# Substitutions in a minibinder against a DUF4926 protein

The target was a DUF4926 domain-containing protein from Burkholderiales.

Target sequence: MEYTSKLVYRNSSHKAVLLILEPWAEQHLLGPGECVEVAGRGGAEGSAFELEQLDDCLIIYAWPGSIADIIPLEPVLR

Starting binder: RSDRERLISLLTELSEAEAEYIAEVLSEEEVEIFADMLERRGREPRFRGKSPEQIVEMARQIVAKELQ

All structures and binding effects here are computed predictions that only experiments could confirm.

## The binder's loop and fourth helix

Step 1 combined Arg41→Phe and Gln61→Ser. The binder's loop residue Arg41 had bonded to target Glu26 and the Trp24 backbone. Gln61, in helix 4, had packed against target Pro23 and Pro64 and hydrogen-bonded to Trp24, Trp63 and Ser66. The variant scored far below the starting design and could not be placed reliably. Phenylalanine lacks arginine's polar tip and serine lacks glutamine's reach, so either could have been responsible.

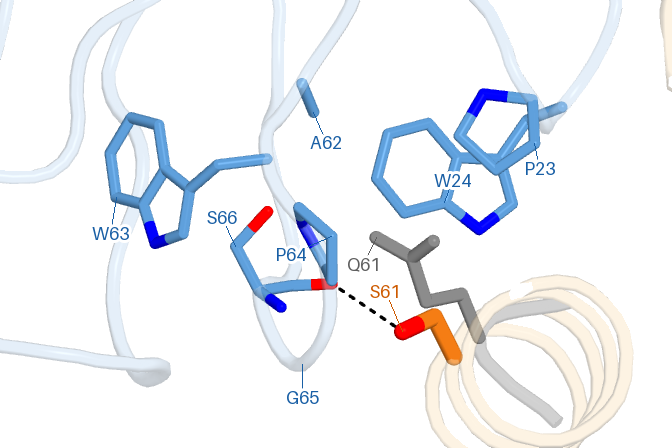
Gln61→Ser near target Pro23, Trp24, Trp63 and Ser66, with the old side chain gray, the new one orange and target residues blue. These views use one predicted model apiece and draw its polar contacts as dashes; a bond that most other predictions lack is treated as absent in the text.

Step 2 introduced Glu44→Leu and Pro45→Tyr in the loop, where Glu44 had grazed target Glu22 and Ala25, and Pro45 had rested on Pro23. The pair was predicted to be neutral and was not kept. Leu44 made no lasting contact, while Tyr45 hydrogen-bonded to the target's Pro23 backbone. Binder Arg46 and Gln61 lost some contacts, perhaps offsetting that bond.

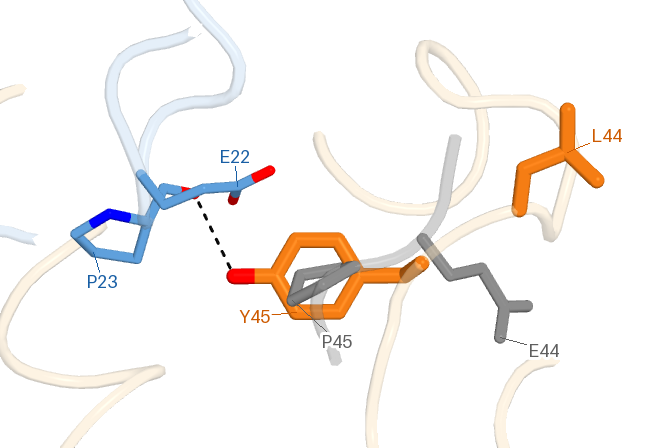
Glu44→Leu and Pro45→Tyr near target Glu22 and Pro23, with the old binder laid onto the new pose.

Step 3 made Ala64→Gly and Lys65→Arg in helix 4. Ala64 had packed against target Ile67. Lys65 had lain against target Trp24 and Ile67, formed salt bridges with Glu26 and Asp69, and hydrogen-bonded to the Ala68 backbone. The variant underperformed in silico. Arg65 reproduced the lysine's contacts, but Gly64 hardly reached target Ile67, and binder Gln61 slipped off Pro64. Glycine's missing methyl group and poor helix propensity offered a plausible, though unisolated, cause.

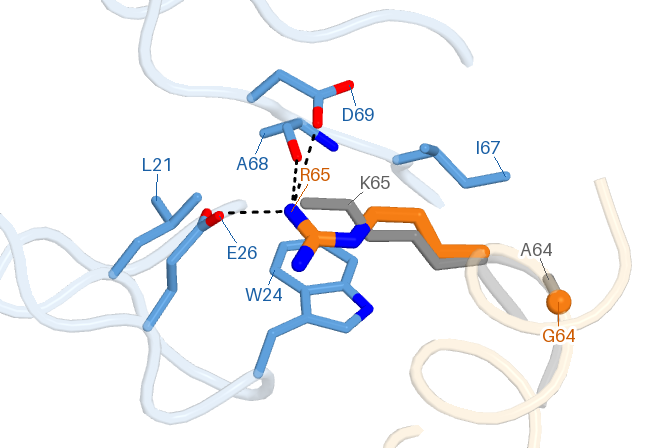
Ala64→Gly and Lys65→Arg near target Trp24, Glu26, Ile67 and Asp69.

Step 4 paired Gln61→Leu with Ile62→Tyr, changing the hydrogen-bonding glutamine and a helix neighbor that had packed against target Pro23 and Trp24. Predicted binding was far weaker, with no trustworthy pose. Leucine cannot make the amide's hydrogen bonds, and tyrosine may have been too bulky.

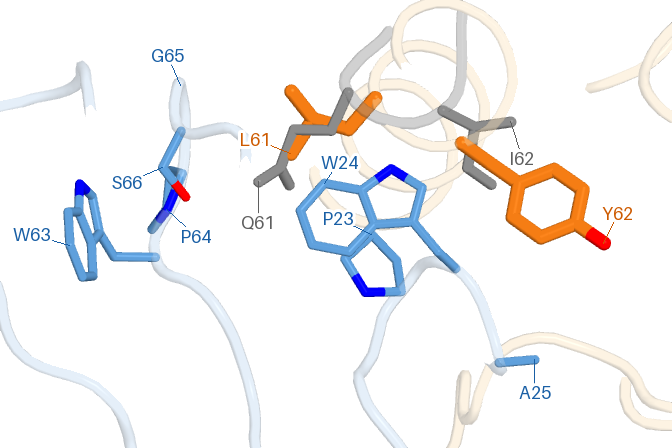
Gln61→Leu and Ile62→Tyr near target Pro23, Trp24, Trp63 and Ser66.

## Around target Pro23 and Trp24

Step 5 tested Ile62→Leu alone at that contact with target Pro23 and Trp24. It was predicted to be deleterious. Leu62 touched the same residues, while binder Gln61 traded packing on target Pro64 for Ser66. Because the two side chains are isomers, shape probably mattered more than size.

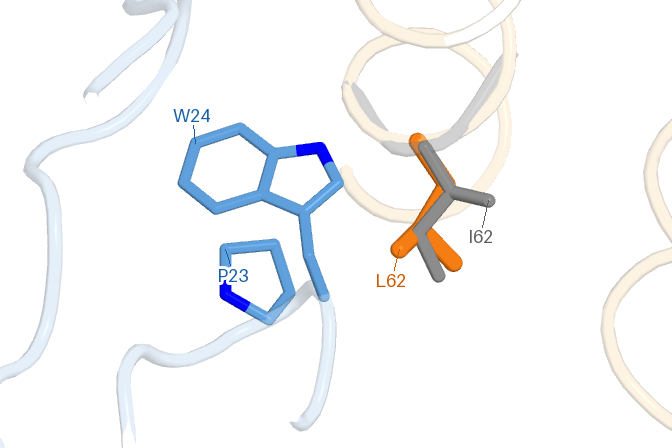
Ile62→Leu beside target Pro23 and Trp24.

Step 6 made Met37→Phe in helix 3, where methionine had no persistent target contact. The variant outperformed the starting design in silico and became the incumbent. Phe37 packed against target Trp24, and binder Arg43 gained contact with Gln27. The rigid ring probably covered indole surface that the flexible methionine had left exposed.

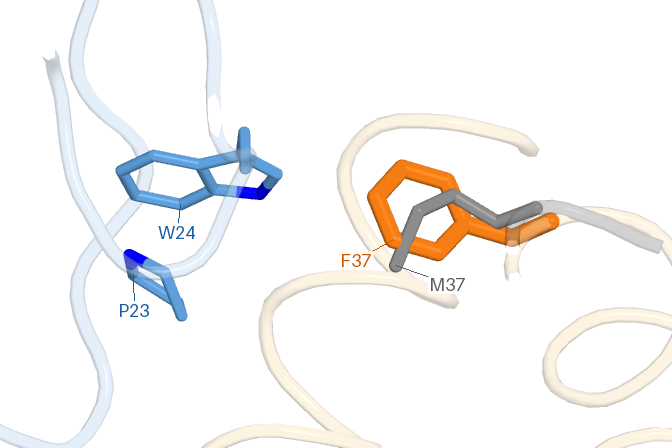
Met37→Phe beside target Pro23 and Trp24.

Step 7 combined Glu57→Asp with Lys65→Phe. In helix 4, Glu57 had packed against target Pro64 and hydrogen-bonded to the Gly65 backbone, while Lys65 had paired with target Glu26 and Asp69. These substitutions were predicted to destabilize the complex severely, and the binder's position became uncertain. Aspartate may have fallen short, and phenylalanine offered the target's carboxylates no counter-charge.

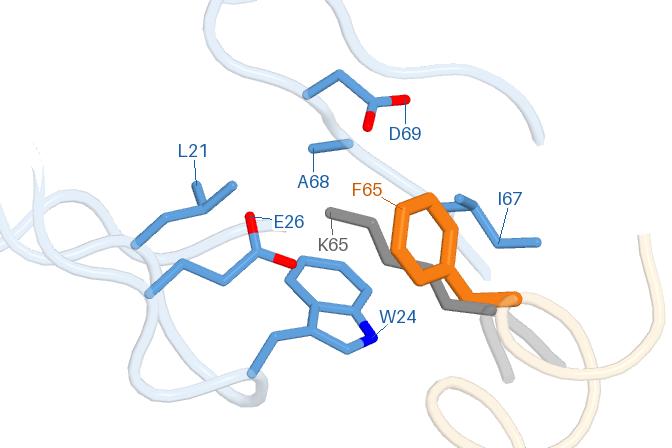
Lys65→Phe near target Trp24, Glu26 and Asp69, with the variant laid onto the earlier design's pose.

Step 8 introduced Arg43→Phe and Lys65→Ala. Arg43 had reached from the loop to target Ile20, Ala25 and Gln27, and Lys65 had spanned Trp24, Ile67 and the nearby acidic residues. The variant scored far below the incumbent, and no dependable pose emerged. Alanine could supply neither lysine's charge nor its long packing surface, although the loop substitution may also have contributed.

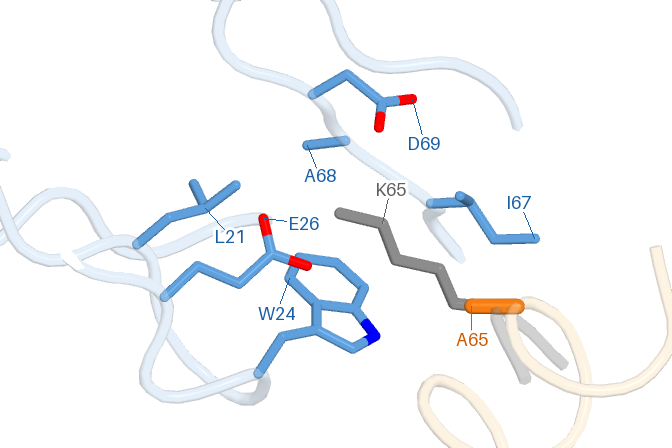
Lys65→Ala near target Trp24, Glu26, Ile67 and Asp69, with the variant laid onto the earlier design's pose.

## The target's Glu22–Trp24 segment and Ile67

Step 9 made Arg46→His in the loop. Arg46 had bonded through its backbone to target Glu22, packed against Glu22 and Ile59, formed a salt bridge with Glu52 and hydrogen-bonded to Tyr61. The variant was predicted to bind more weakly. His46 held no stable contact, and binder Arg43 lost its packing as well, suggesting that the imidazole fitted poorly and the loop pulled away.

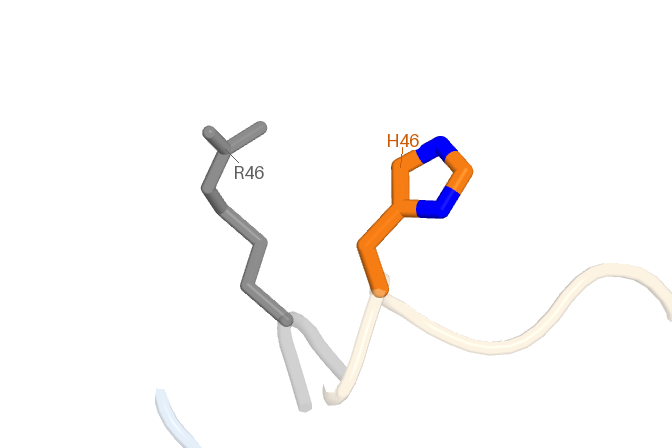
Arg46→His, with the old binder laid onto the new pose and no target residue close enough to be drawn.

Step 10 combined Phe37→Trp with Glu44→Leu. Phe37 had packed against target Trp24, whereas Glu44 had only brushed Glu22 and Ala25. The pair was predicted to be beneficial, and both entered the incumbent. Trp37 stayed on target Trp24, Leu44 skimmed Ala25, and binder Arg43 lost Ile20. These contacts did not explain the gain, though a broader ring or the removal of negative charge near target Glu22 might have helped.

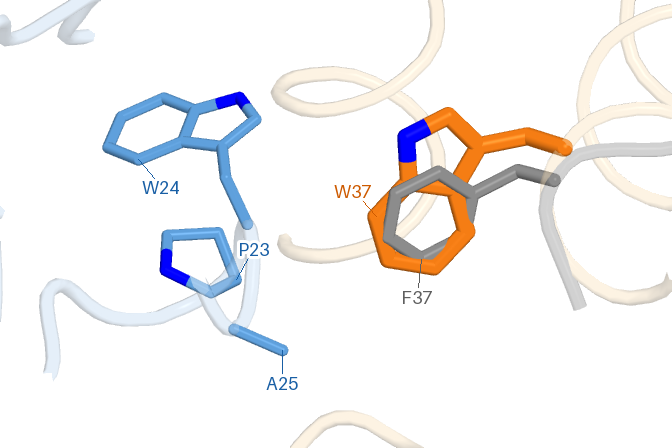
Phe37→Trp beside target Pro23, Trp24 and Ala25.

Step 11 made Ala64→Pro and Lys65→Arg, changing both helix residues that had rested on target Ile67. The variant underperformed badly in silico and lacked a credible pose. Since arginine had preserved the lysine's contacts in step 3, suspicion fell on proline, which has no backbone NH and tends to distort helices.

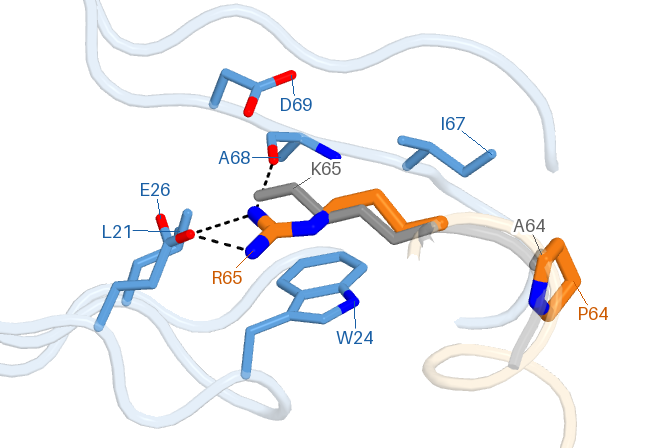
Ala64→Pro and Lys65→Arg near target Trp24, Glu26, Ile67 and Asp69.

Step 12 shortened the side chain lying against target Pro23 and Trp24 with Ile62→Val. Modelled binding weakened sharply. Val62 scarcely reached either residue, and binder Arg46 lost its hold on target Glu22. Together with the leucine result, this suggested that the site favored both isoleucine's length and its branching.

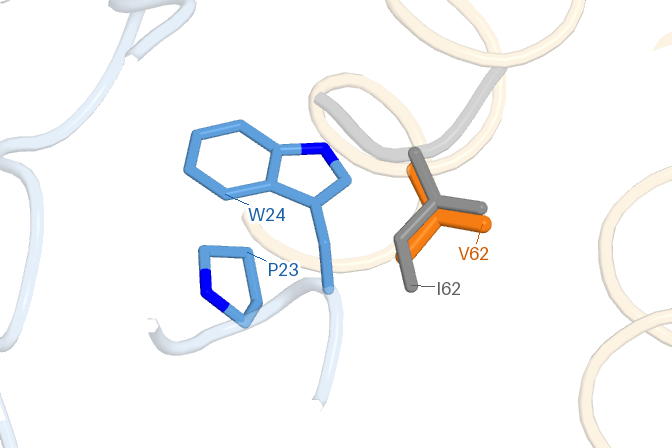
Ile62→Val beside target Pro23 and Trp24.

## Binder position 46 and the contacts around target Pro23

Step 13 tested Arg46→Phe. In this incumbent, Arg46 contacted target Glu22, Ile59 and Tyr61 but no longer paired with Glu52. The variant scored below the incumbent. Phe46 kept the backbone bond to target Glu22 and packed against Glu22, Ile59 and Tyr61, but lost the hydrogen bond to Tyr61. As with histidine, a ring may have suited this spot poorly, though the contacts gave no clear reason.

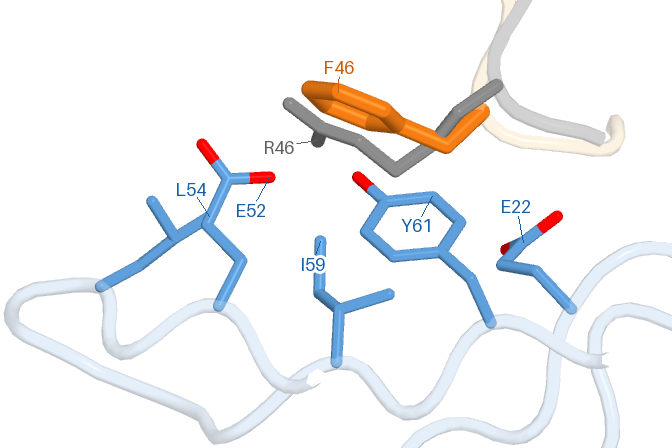
Arg46→Phe near target Glu22, Ile59 and Tyr61.

Step 14 combined Met58→Ala with Ile62→Val in helix 4. Both original residues had packed against target Pro23, and Ile62 also against Trp24. The pair was predicted to destabilize the complex. Ala58 still touched target Pro23, while Val62 again made only marginal contact, a likely cause. The contacts did not show why the penalty was milder than with valine alone.

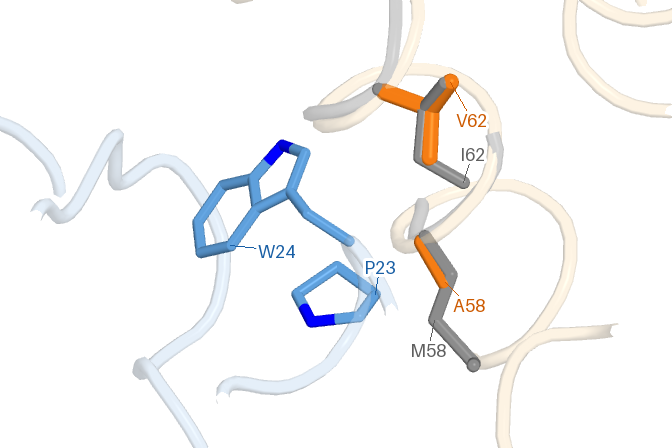
Met58→Ala and Ile62→Val beside target Pro23 and Trp24.

Step 15 made Arg46→Gln, replacing the side chain that had met target Glu22, Ile59 and Tyr61. Predicted binding was essentially unchanged, and the incumbent stayed. Gln46 retained the backbone bond and packed against target Glu22 and Tyr61. Arginine's charge and its hydrogen bond to the tyrosine therefore appeared dispensable.

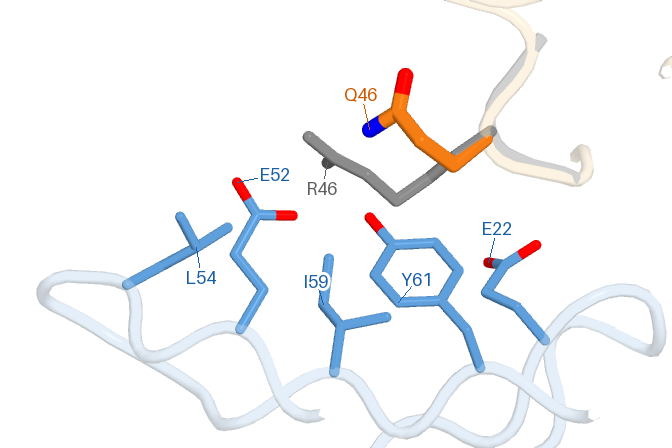
Arg46→Gln near target Glu22, Ile59 and Tyr61.

Step 16 paired Arg41→Phe with Gln61→Lys. Binder Arg41 by then only grazed target Trp24 and Glu26, while Gln61 still hydrogen-bonded to Trp24, Trp63 and Ser66. The pair was predicted to be strongly deleterious, leaving the pose unresolved. Losing the glutamine seemed the likelier cause, since its amide both donates and accepts hydrogen bonds, whereas lysine's amine only donates.

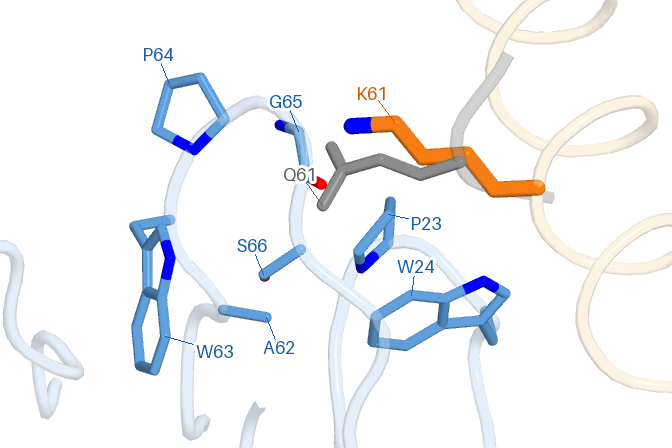
Gln61→Lys near target Pro23, Trp24, Trp63 and Ser66.

Step 17 combined Trp37→Phe with Arg46→Val. Trp37 had covered target Trp24, and Arg46 had contacted Glu22, Ile59 and Tyr61. The variant was predicted to bind more tightly and became the incumbent. Phe37 remained on target Trp24, and Val46 kept the backbone bond and packing with Glu22. Binder Arg43 regained target Ile20, and binder Arg48 formed a salt bridge with Glu52. A compact valine may have let the loop settle, but neither substitution could be credited alone.

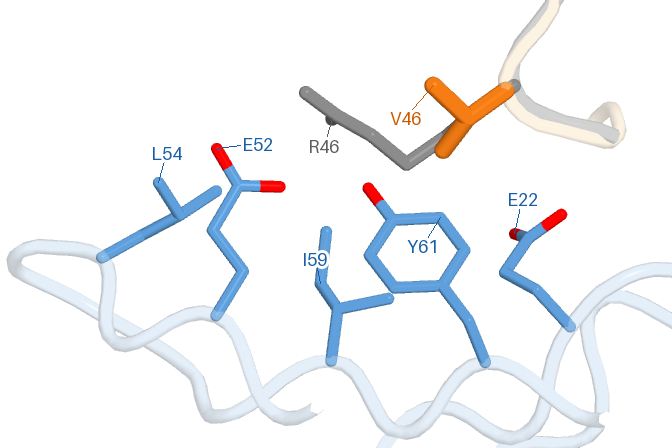
Arg46→Val near target Glu22, Glu52, Ile59 and Tyr61.

## What the target favored

The best design came from step 17 and carried Met37→Phe, Glu44→Leu and Arg46→Val. It scored far above the starting binder, with a confidently predicted interface.

Final binder: RSDRERLISLLTELSEAEAEYIAEVLSEEEVEIFADFLERRGRLPVFRGKSPEQIVEMARQIVAKELQ

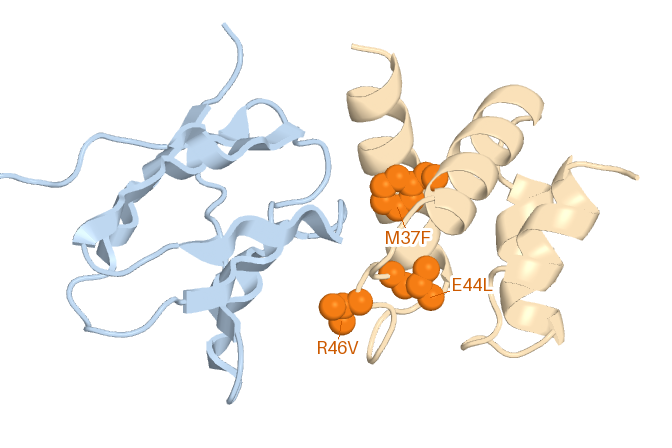
The whole final complex, with the target pale blue, the binder pale orange and side chains that differ from the start as orange spheres.

The predictions favored close hydrophobic packing around target Pro23 and Trp24, supplied by an aromatic residue at binder position 37 and isoleucine at 62, beside Met58. They also favored keeping binder Gln61 for its hydrogen bonds, a long cationic side chain at 65 facing target Glu26 and Asp69, and helix-friendly alanine at 64 against target Ile67, although these three positions were changed only in pairs. In the binder's loop, valine or glutamine at 46 could preserve the backbone bond to target Glu22, and the best design used Arg41, Arg43 and Arg48 for further contacts.

The predictions disfavored histidine or phenylalanine at binder position 46 and leucine or valine at 62. Less directly, they argued against glycine or proline at 64, replacing Gln61, and removing the positive charge at 65.